Interviewer: What surface does this 76-residue minibinder cover on its target, the 3-hydroxyacyl-ACP dehydratase from Holophagaceae?

The target sequence is: MPFPGELRAKAGDPGTFALQVEENHPAFEGHFPHEPILSGLIQVDWAIRLGREVFACPGTFQGLEHLKFQAPIRPEEPLELDLTWDAAAGHLEFCYSGREGRKSQGIAVFRPTP

The starting binder is: GRTFELRVEVPAEVIDRPAVETEDEVNMWVEPDPDDPERAIVEIIFPERPAVGTIVRVLTGPDGPYEEYIITEEDQ

The predicted pose of the binder on its target:
Amino acid sequence: MPFPGELRAKAGDPGTFALQVEENHPAFEGHFPHEPILSGLIQVDWAIRLGREVFACPGTFQGLEHLKFQAPIRPEEPLELDLTWDAAAGHLEFCYSGREGRKSQGIAVFRPTP
Amino acid sequence: GRTFELRVEVPAEVIDRPAVETEDEVNMWVEPDPDDPERAIVEIIFPERPAVGTIVRVLTGPDGPYEEYIITEEDQ
Repeated sequence: MPFPGELRAKAGDPGTFALQVEENHPAFEGHFPHEPILSGLIQVDWAIRLGREVFACPGTFQGLEHLKFQAPIRPEEPLELDLTWDAAAGHLEFCYSGREGRKSQGIAVFRPTP
Repeated sequence: GRTFELRVEVPAEVIDRPAVETEDEVNMWVEPDPDDPERAIVEIIFPERPAVGTIVRVLTGPDGPYEEYIITEEDQ
């Protein structure tokens, strides 16, 4: 799934992104009829891909911890994505937030490849 | 015990991608199927049993679609 057309890293904070998903983005196709909502699968996919770009996140993806979706993300909604990498644990923490608070969060767990 | 687990077999190409979406907080683990190199196993762990009627969406292919599982009394 392509990144949204409006996606920008915040200067001086390499793990923080401002983003906004355009109404005609492929991510909304069929999800859902009459109420376009950004799927949690795509939210996690974008967080992991951006985390790997910024922090490398070396190792093999093993799973997700503390994954929760508190509120729907809608088209054209201004968002912030905060990424934190704990290299000792192999944990990529992500949090999506909008103007009214947190949308989702979780921890992607990576293990060293032998 | 008090945790509830859902195990789903998926194509191996989704092993490094998230395969689950649900309302509850969950842990998810992905591992190769030891008996089938073309498959992977997704284990979804709820800290407590989810309410009956809770929807769990699992990706069943590299591009979707996802499948919905509805938690029932029989899943205990």

Designer: It covers a strand region running from target F61 to F69 and a neighbouring helix carrying L41 and V44. The binder's third strand pairs with the target backbone through V26, M28 and V30. All structures and outcomes here are computed from models of the interface, not measured. Each trial is compared with the parent, meaning the best design so far.

Interviewer: Is the variant with V20Q and R57M worse at binding than the parent?

Designer: Yes, it is predicted to be worse. In the parent, binder V20 grazes target L41 and L67, while binder R57 rests against target F32. The variant cannot be placed reliably. A polar glutamine may suit those leucines poorly, but either change could be responsible.

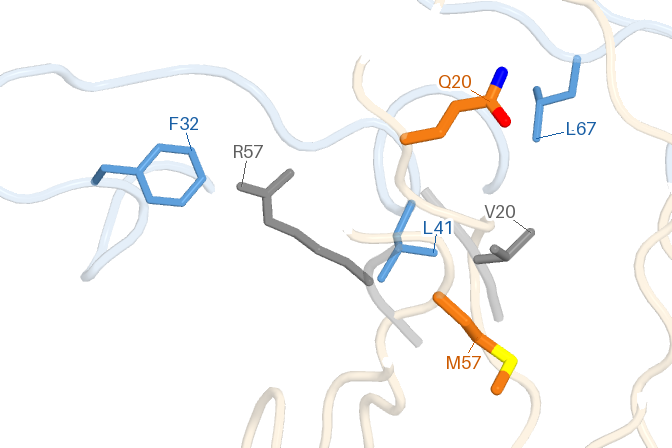
V20Q and R57M overlaid on the parent's pose, with old side chains gray, new ones orange, and target F32, L41 and L67 blue. Dashes in these pictures mark polar contacts in a single prediction; the text counts only contacts that most of the models share.

Interviewer: True or false: V20N alone would cost the binder some binding.

Designer: True, the model loses binding and finds no dependable pose. Asparagine puts an amide on the second strand where valine lightly meets two target leucines. Both polar replacements fit the idea that this spot prefers a nonpolar side chain.

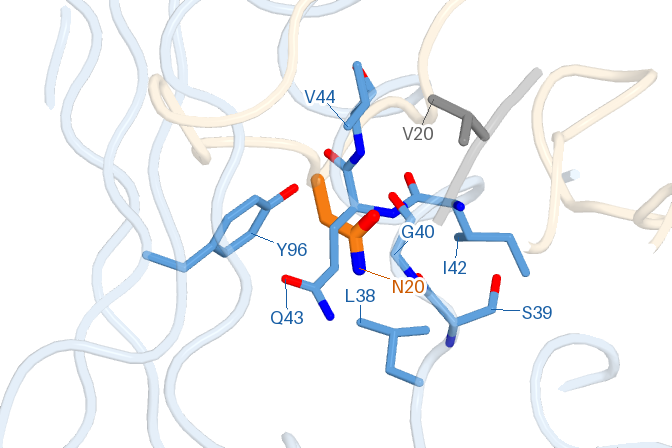
V20N overlaid on the parent's pose, near target S39, G40, Q43 and V44.

Interviewer: Should I15V with E21I be avoided?

Designer: Yes, predicted binding drops. Binder I15 only brushes target F61, but binder E21 hydrogen-bonds to the backbone of target G40 and lies against F69. Isoleucine's side chain cannot make that bond, a plausible cause, though the changes come together and the new pose is uncertain.

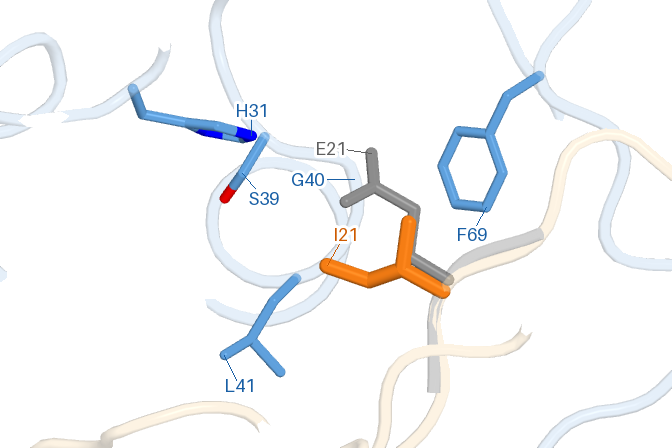
E21I with target H31, S39, G40, L41 and F69.

Interviewer: Does P18F undermine what the parent already does well?

Designer: Yes, it undermines the modelled binding. Binder P18 sits in a loop, nestled against target V44, I48 and L64. That hydrophobic patch might seem to invite phenylalanine, but no convincing complex emerges. The ring may simply be too large for the space.

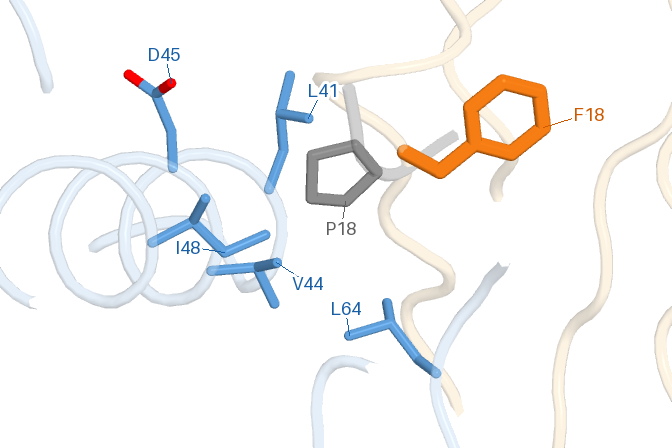
P18F with target V44, D45, I48 and L64.

Interviewer: Is binding impaired by E25L?

Designer: Yes, it is predicted to be impaired. Binder E25, in the loop just before the pairing strand, hydrogen-bonds to target H66 and leans on K68. Leucine has neither the bonding group nor a negative charge to complement the lysine, which may be why its placement is unresolved.

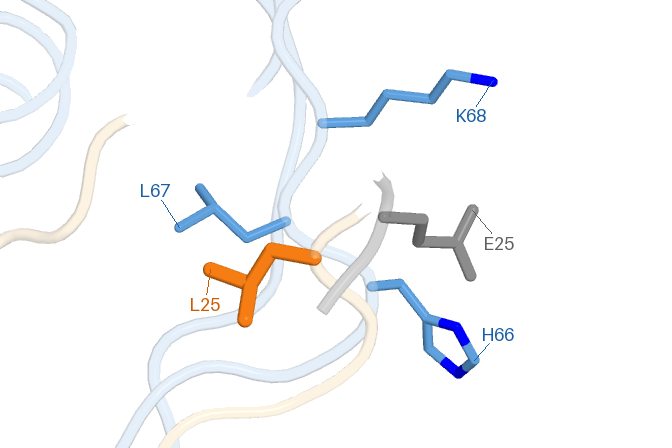
E25L overlaid on the parent's pose, beside target H66, L67 and K68.

Interviewer: Briefly: E23Y and binding?

Designer: It impairs predicted binding. Binder E23 is a loop residue that only skims target K68 and F69, and the tyrosine variant has no trustworthy pose. Losing an acid near a lysine could matter, but such light contacts explain little.

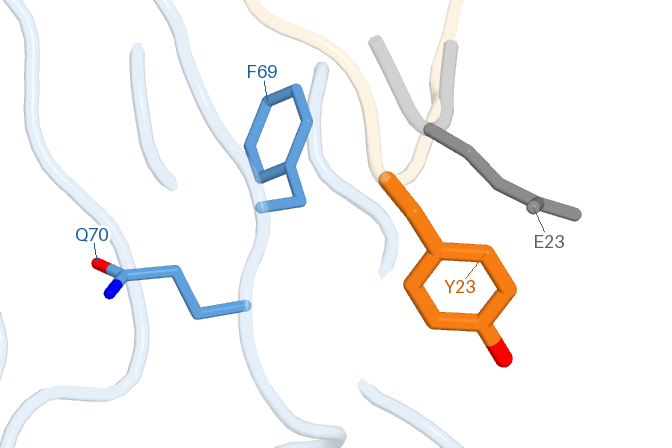
E23Y with target F69 and Q70.

Interviewer: Is the I15R variant worse at binding than the parent?

Designer: No, it is predicted to be better, and it becomes the parent. Isoleucine grazes target F61, and arginine grazes both T60 and F61. Elsewhere, binder P18 gains packing against target F61, and binder E21 against target L41, although binder R17 comes close to the similarly charged target R49. The benefit may come from the loop settling differently, since the arginine itself touches so little.

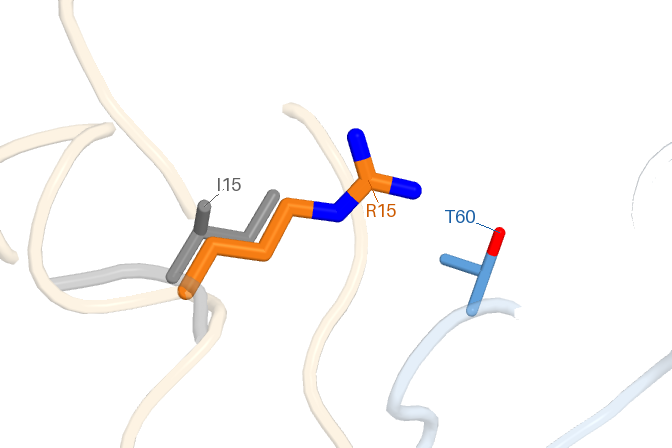
I15R with target T60.

Interviewer: True or false: D16I with T22V would cost the binder some binding.

Designer: True, and the computed loss is large. These binder loop residues make only faint contacts, D16 with target F61 and T22 with target F69. Both changes replace polar groups with hydrocarbon, and the model no longer docks the binder with confidence. This trial cannot separate their effects.

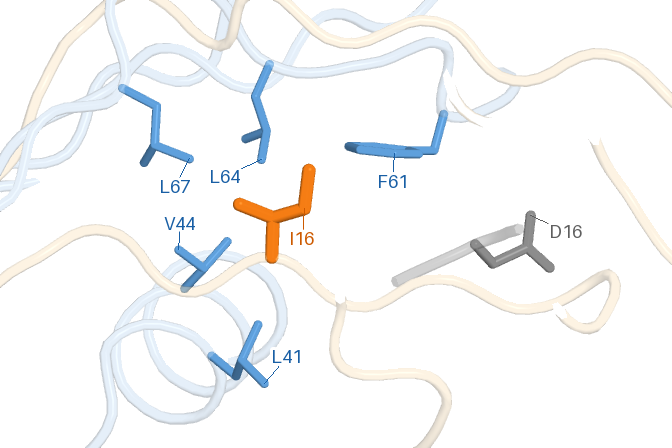
D16I overlaid on the parent's pose, with target V44, F61 and L64.

Interviewer: Should P18S be avoided?

Designer: No, it greatly boosts predicted binding and is carried forward. Proline presses on target V44, I48, F61 and L64, whereas serine just brushes F61 and L64. However, binder V30 now packs against target F61, and binder R17 no longer sits close to target R49. A small, more flexible residue may let the loop ease that repulsion and seat the strand better, which also fits the poor result with bulky phenylalanine.

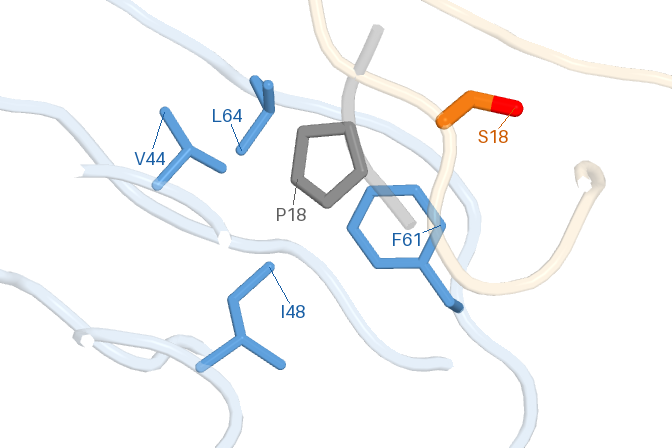
P18S with target V44, I48, F61 and L64.

Interviewer: Does D16L undermine what this parent does well?

Designer: Yes, severely, according to the prediction. Binder D16 hardly meets target F61, yet leucine there leaves no reliable binding arrangement. This time the position is changed alone. Aspartate may help shape the loop or keep it exposed to water, as its target contact does not account for the loss.

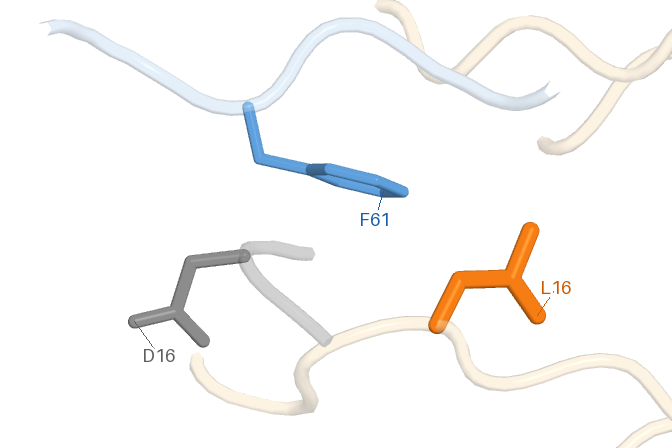
D16L overlaid on the parent's pose, near target F61.

Interviewer: Is binding impaired by L59A?

Designer: Yes, modelled binding is heavily impaired. In this parent, L59 on the binder's fifth strand only grazes target L41, while the alanine actually packs against it. The contacts therefore don't explain the result. Leucine's bulk might support the binder's own fold.

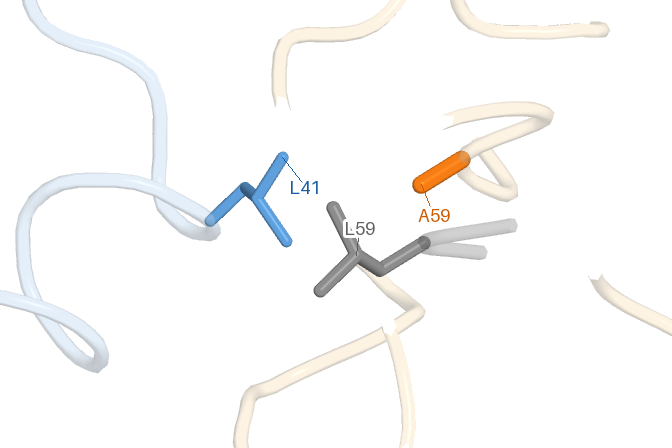
L59A with target L41.

Interviewer: Briefly: E9T with G64Y, and binding?

Designer: They improve predicted binding, and both enter the parent. Binder position 9, on the first strand, has no consistent target contact before or after. Binder G64 has none either, but tyrosine reaches from that loop to target M1, I42 and D45, hydrogen-bonding to D45. Binder L59 also regains its packing against target L41. A ring tipped with a hydroxyl suits this mixed nonpolar and acidic patch, though neither change is tested alone.

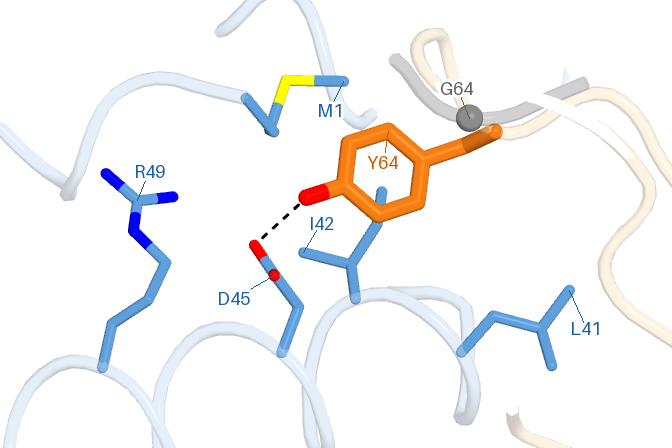
G64Y with target M1, L41, I42, D45 and R49.

Interviewer: Is the A19S variant worse at binding than the parent?

Designer: No, they are comparable in the model, and the parent stays. Binder A19, on the second strand, sits snugly against target L41 and V44. Serine touches those two more lightly and also brushes L64. Its similar size probably makes it tolerable, while its hydroxyl offers little to a hydrophobic patch.

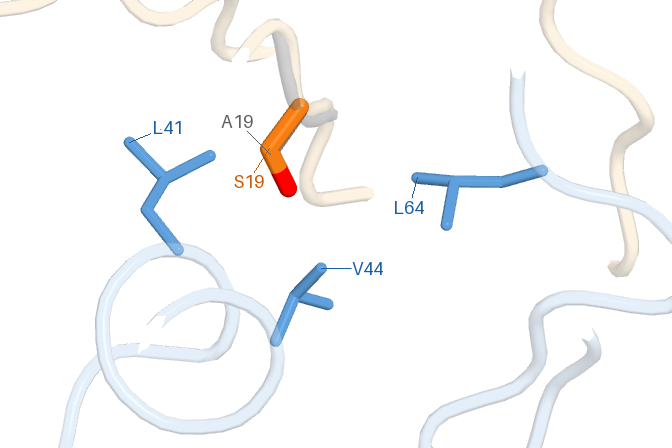
A19S with target L41, V44 and L64.

Interviewer: True or false: V26F with W29I would cost the binder some binding.

Designer: True, much of the predicted binding is lost. Binder V26 makes backbone hydrogen bonds with target H66 and L67, while binder W29 lies across target Q62, G63, E65 and V109. The variant has no clear pose. Phenylalanine could crowd the strand pairing and isoleucine could leave surface uncovered, but their shares are unknown.

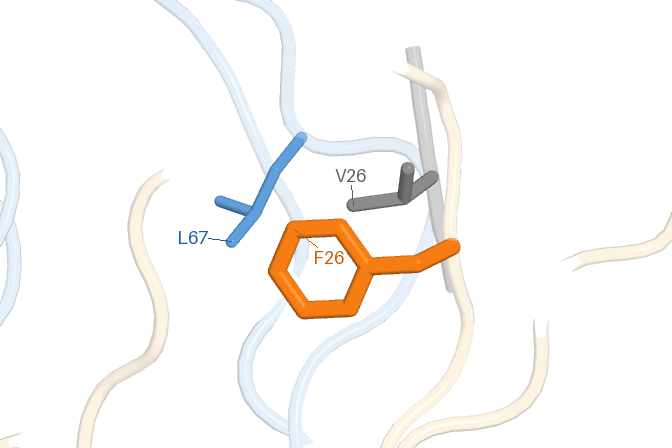
V26F with target L67.

Interviewer: Should D16E be avoided?

Designer: Not necessarily; it is predicted to be neutral, so the parent is unchanged. Where aspartate just skims target F61, glutamate hydrogen-bonds to its backbone, and binder E21 adds contact with target S39. These bring no net gain. Set beside the isoleucine and leucine variants, this suggests that keeping an acidic or polar group matters more than its reach.

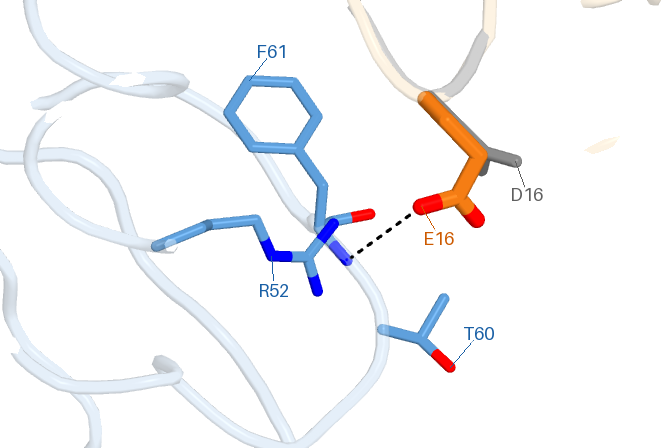
D16E with target R52, T60 and F61.

Interviewer: Does E25Y undermine what the parent does well?

Designer: Yes, it sharply undermines computed binding. The parent's glutamate bonds to target H66 and lies against K68, whereas the tyrosine variant cannot be positioned with any certainty. Tyrosine can form hydrogen bonds but, like leucine, is uncharged, so both results point toward a preference for the carboxylate.

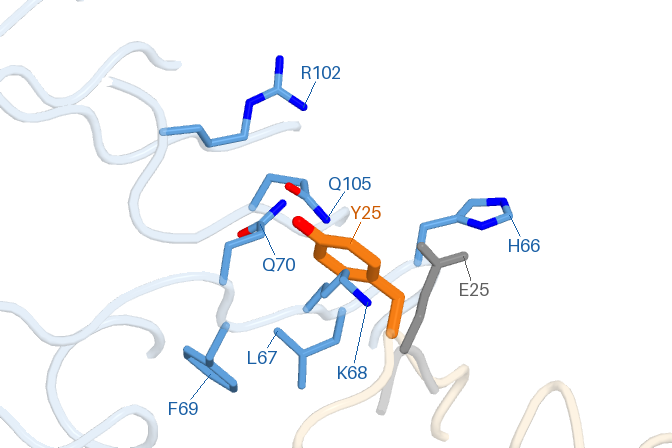
E25Y overlaid on the parent's pose, with target H66, K68, R102 and Q105.

Interviewer: Is binding impaired by R57G with L59Y?

Designer: Yes, the predicted impairment is large. In the parent's fifth strand, R57 rests on target F32 and L59 on target L41. The variant yields no credible complex. Glycine removes a side chain and may loosen the strand, while tyrosine may crowd the target helix, and either could be the cause.

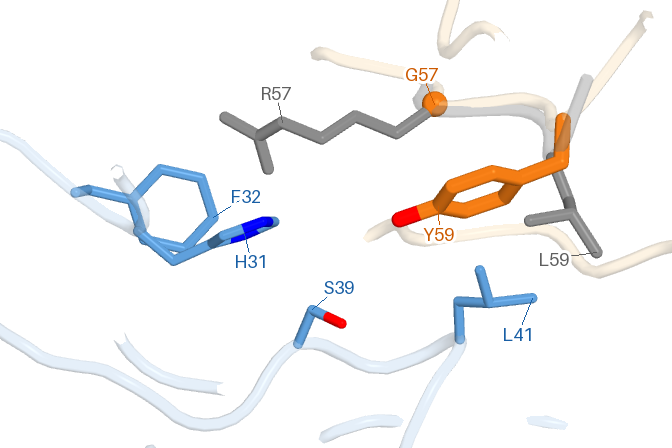
R57G and L59Y with target H31, F32, S39 and L41.

Interviewer: Which design comes out best overall?

Designer: The one carrying E9T, I15R, P18S and G64Y. It is predicted to bind far better than the start, and its interface is modelled with confidence.

Its sequence is: GRTFELRVTVPAEVRDRSAVETEDEVNMWVEPDPDDPERAIVEIIFPERPAVGTIVRVLTGPDYPYEEYIITEEDQ

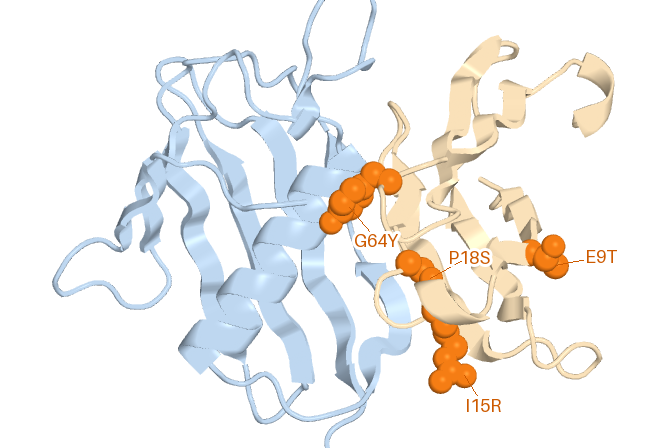
The whole final complex, with the target pale blue, the binder pale orange, and side chains that differ from the start as orange spheres.

Interviewer: So what does this target want from a binder?

Designer: The predictions favor a strand that pairs with the target backbone through binder V26, M28 and V30, with N27 and the broad W29 ring covering the adjacent surface. They favor glutamates at binder 21 and 25, bonding to the backbone of target G40 and to target H66 respectively. Around target L41, the best design places a small residue at binder 19, leucine at 59 and tyrosine at 66. Binder R57 covers target F32, and binder Y64, introduced alongside T9, bonds to target D45.

In the binder loop near target F61, the models prefer arginine at 15, an acid at 16 and a small serine at 18. They disfavor hydrophobic or aromatic replacements for the acids at binder 16, 23 and 25, a large ring at 18, an amide at 20 and alanine at 59. Several of those positions scarcely touch the target, so light contact is no assurance that a residue is free to change.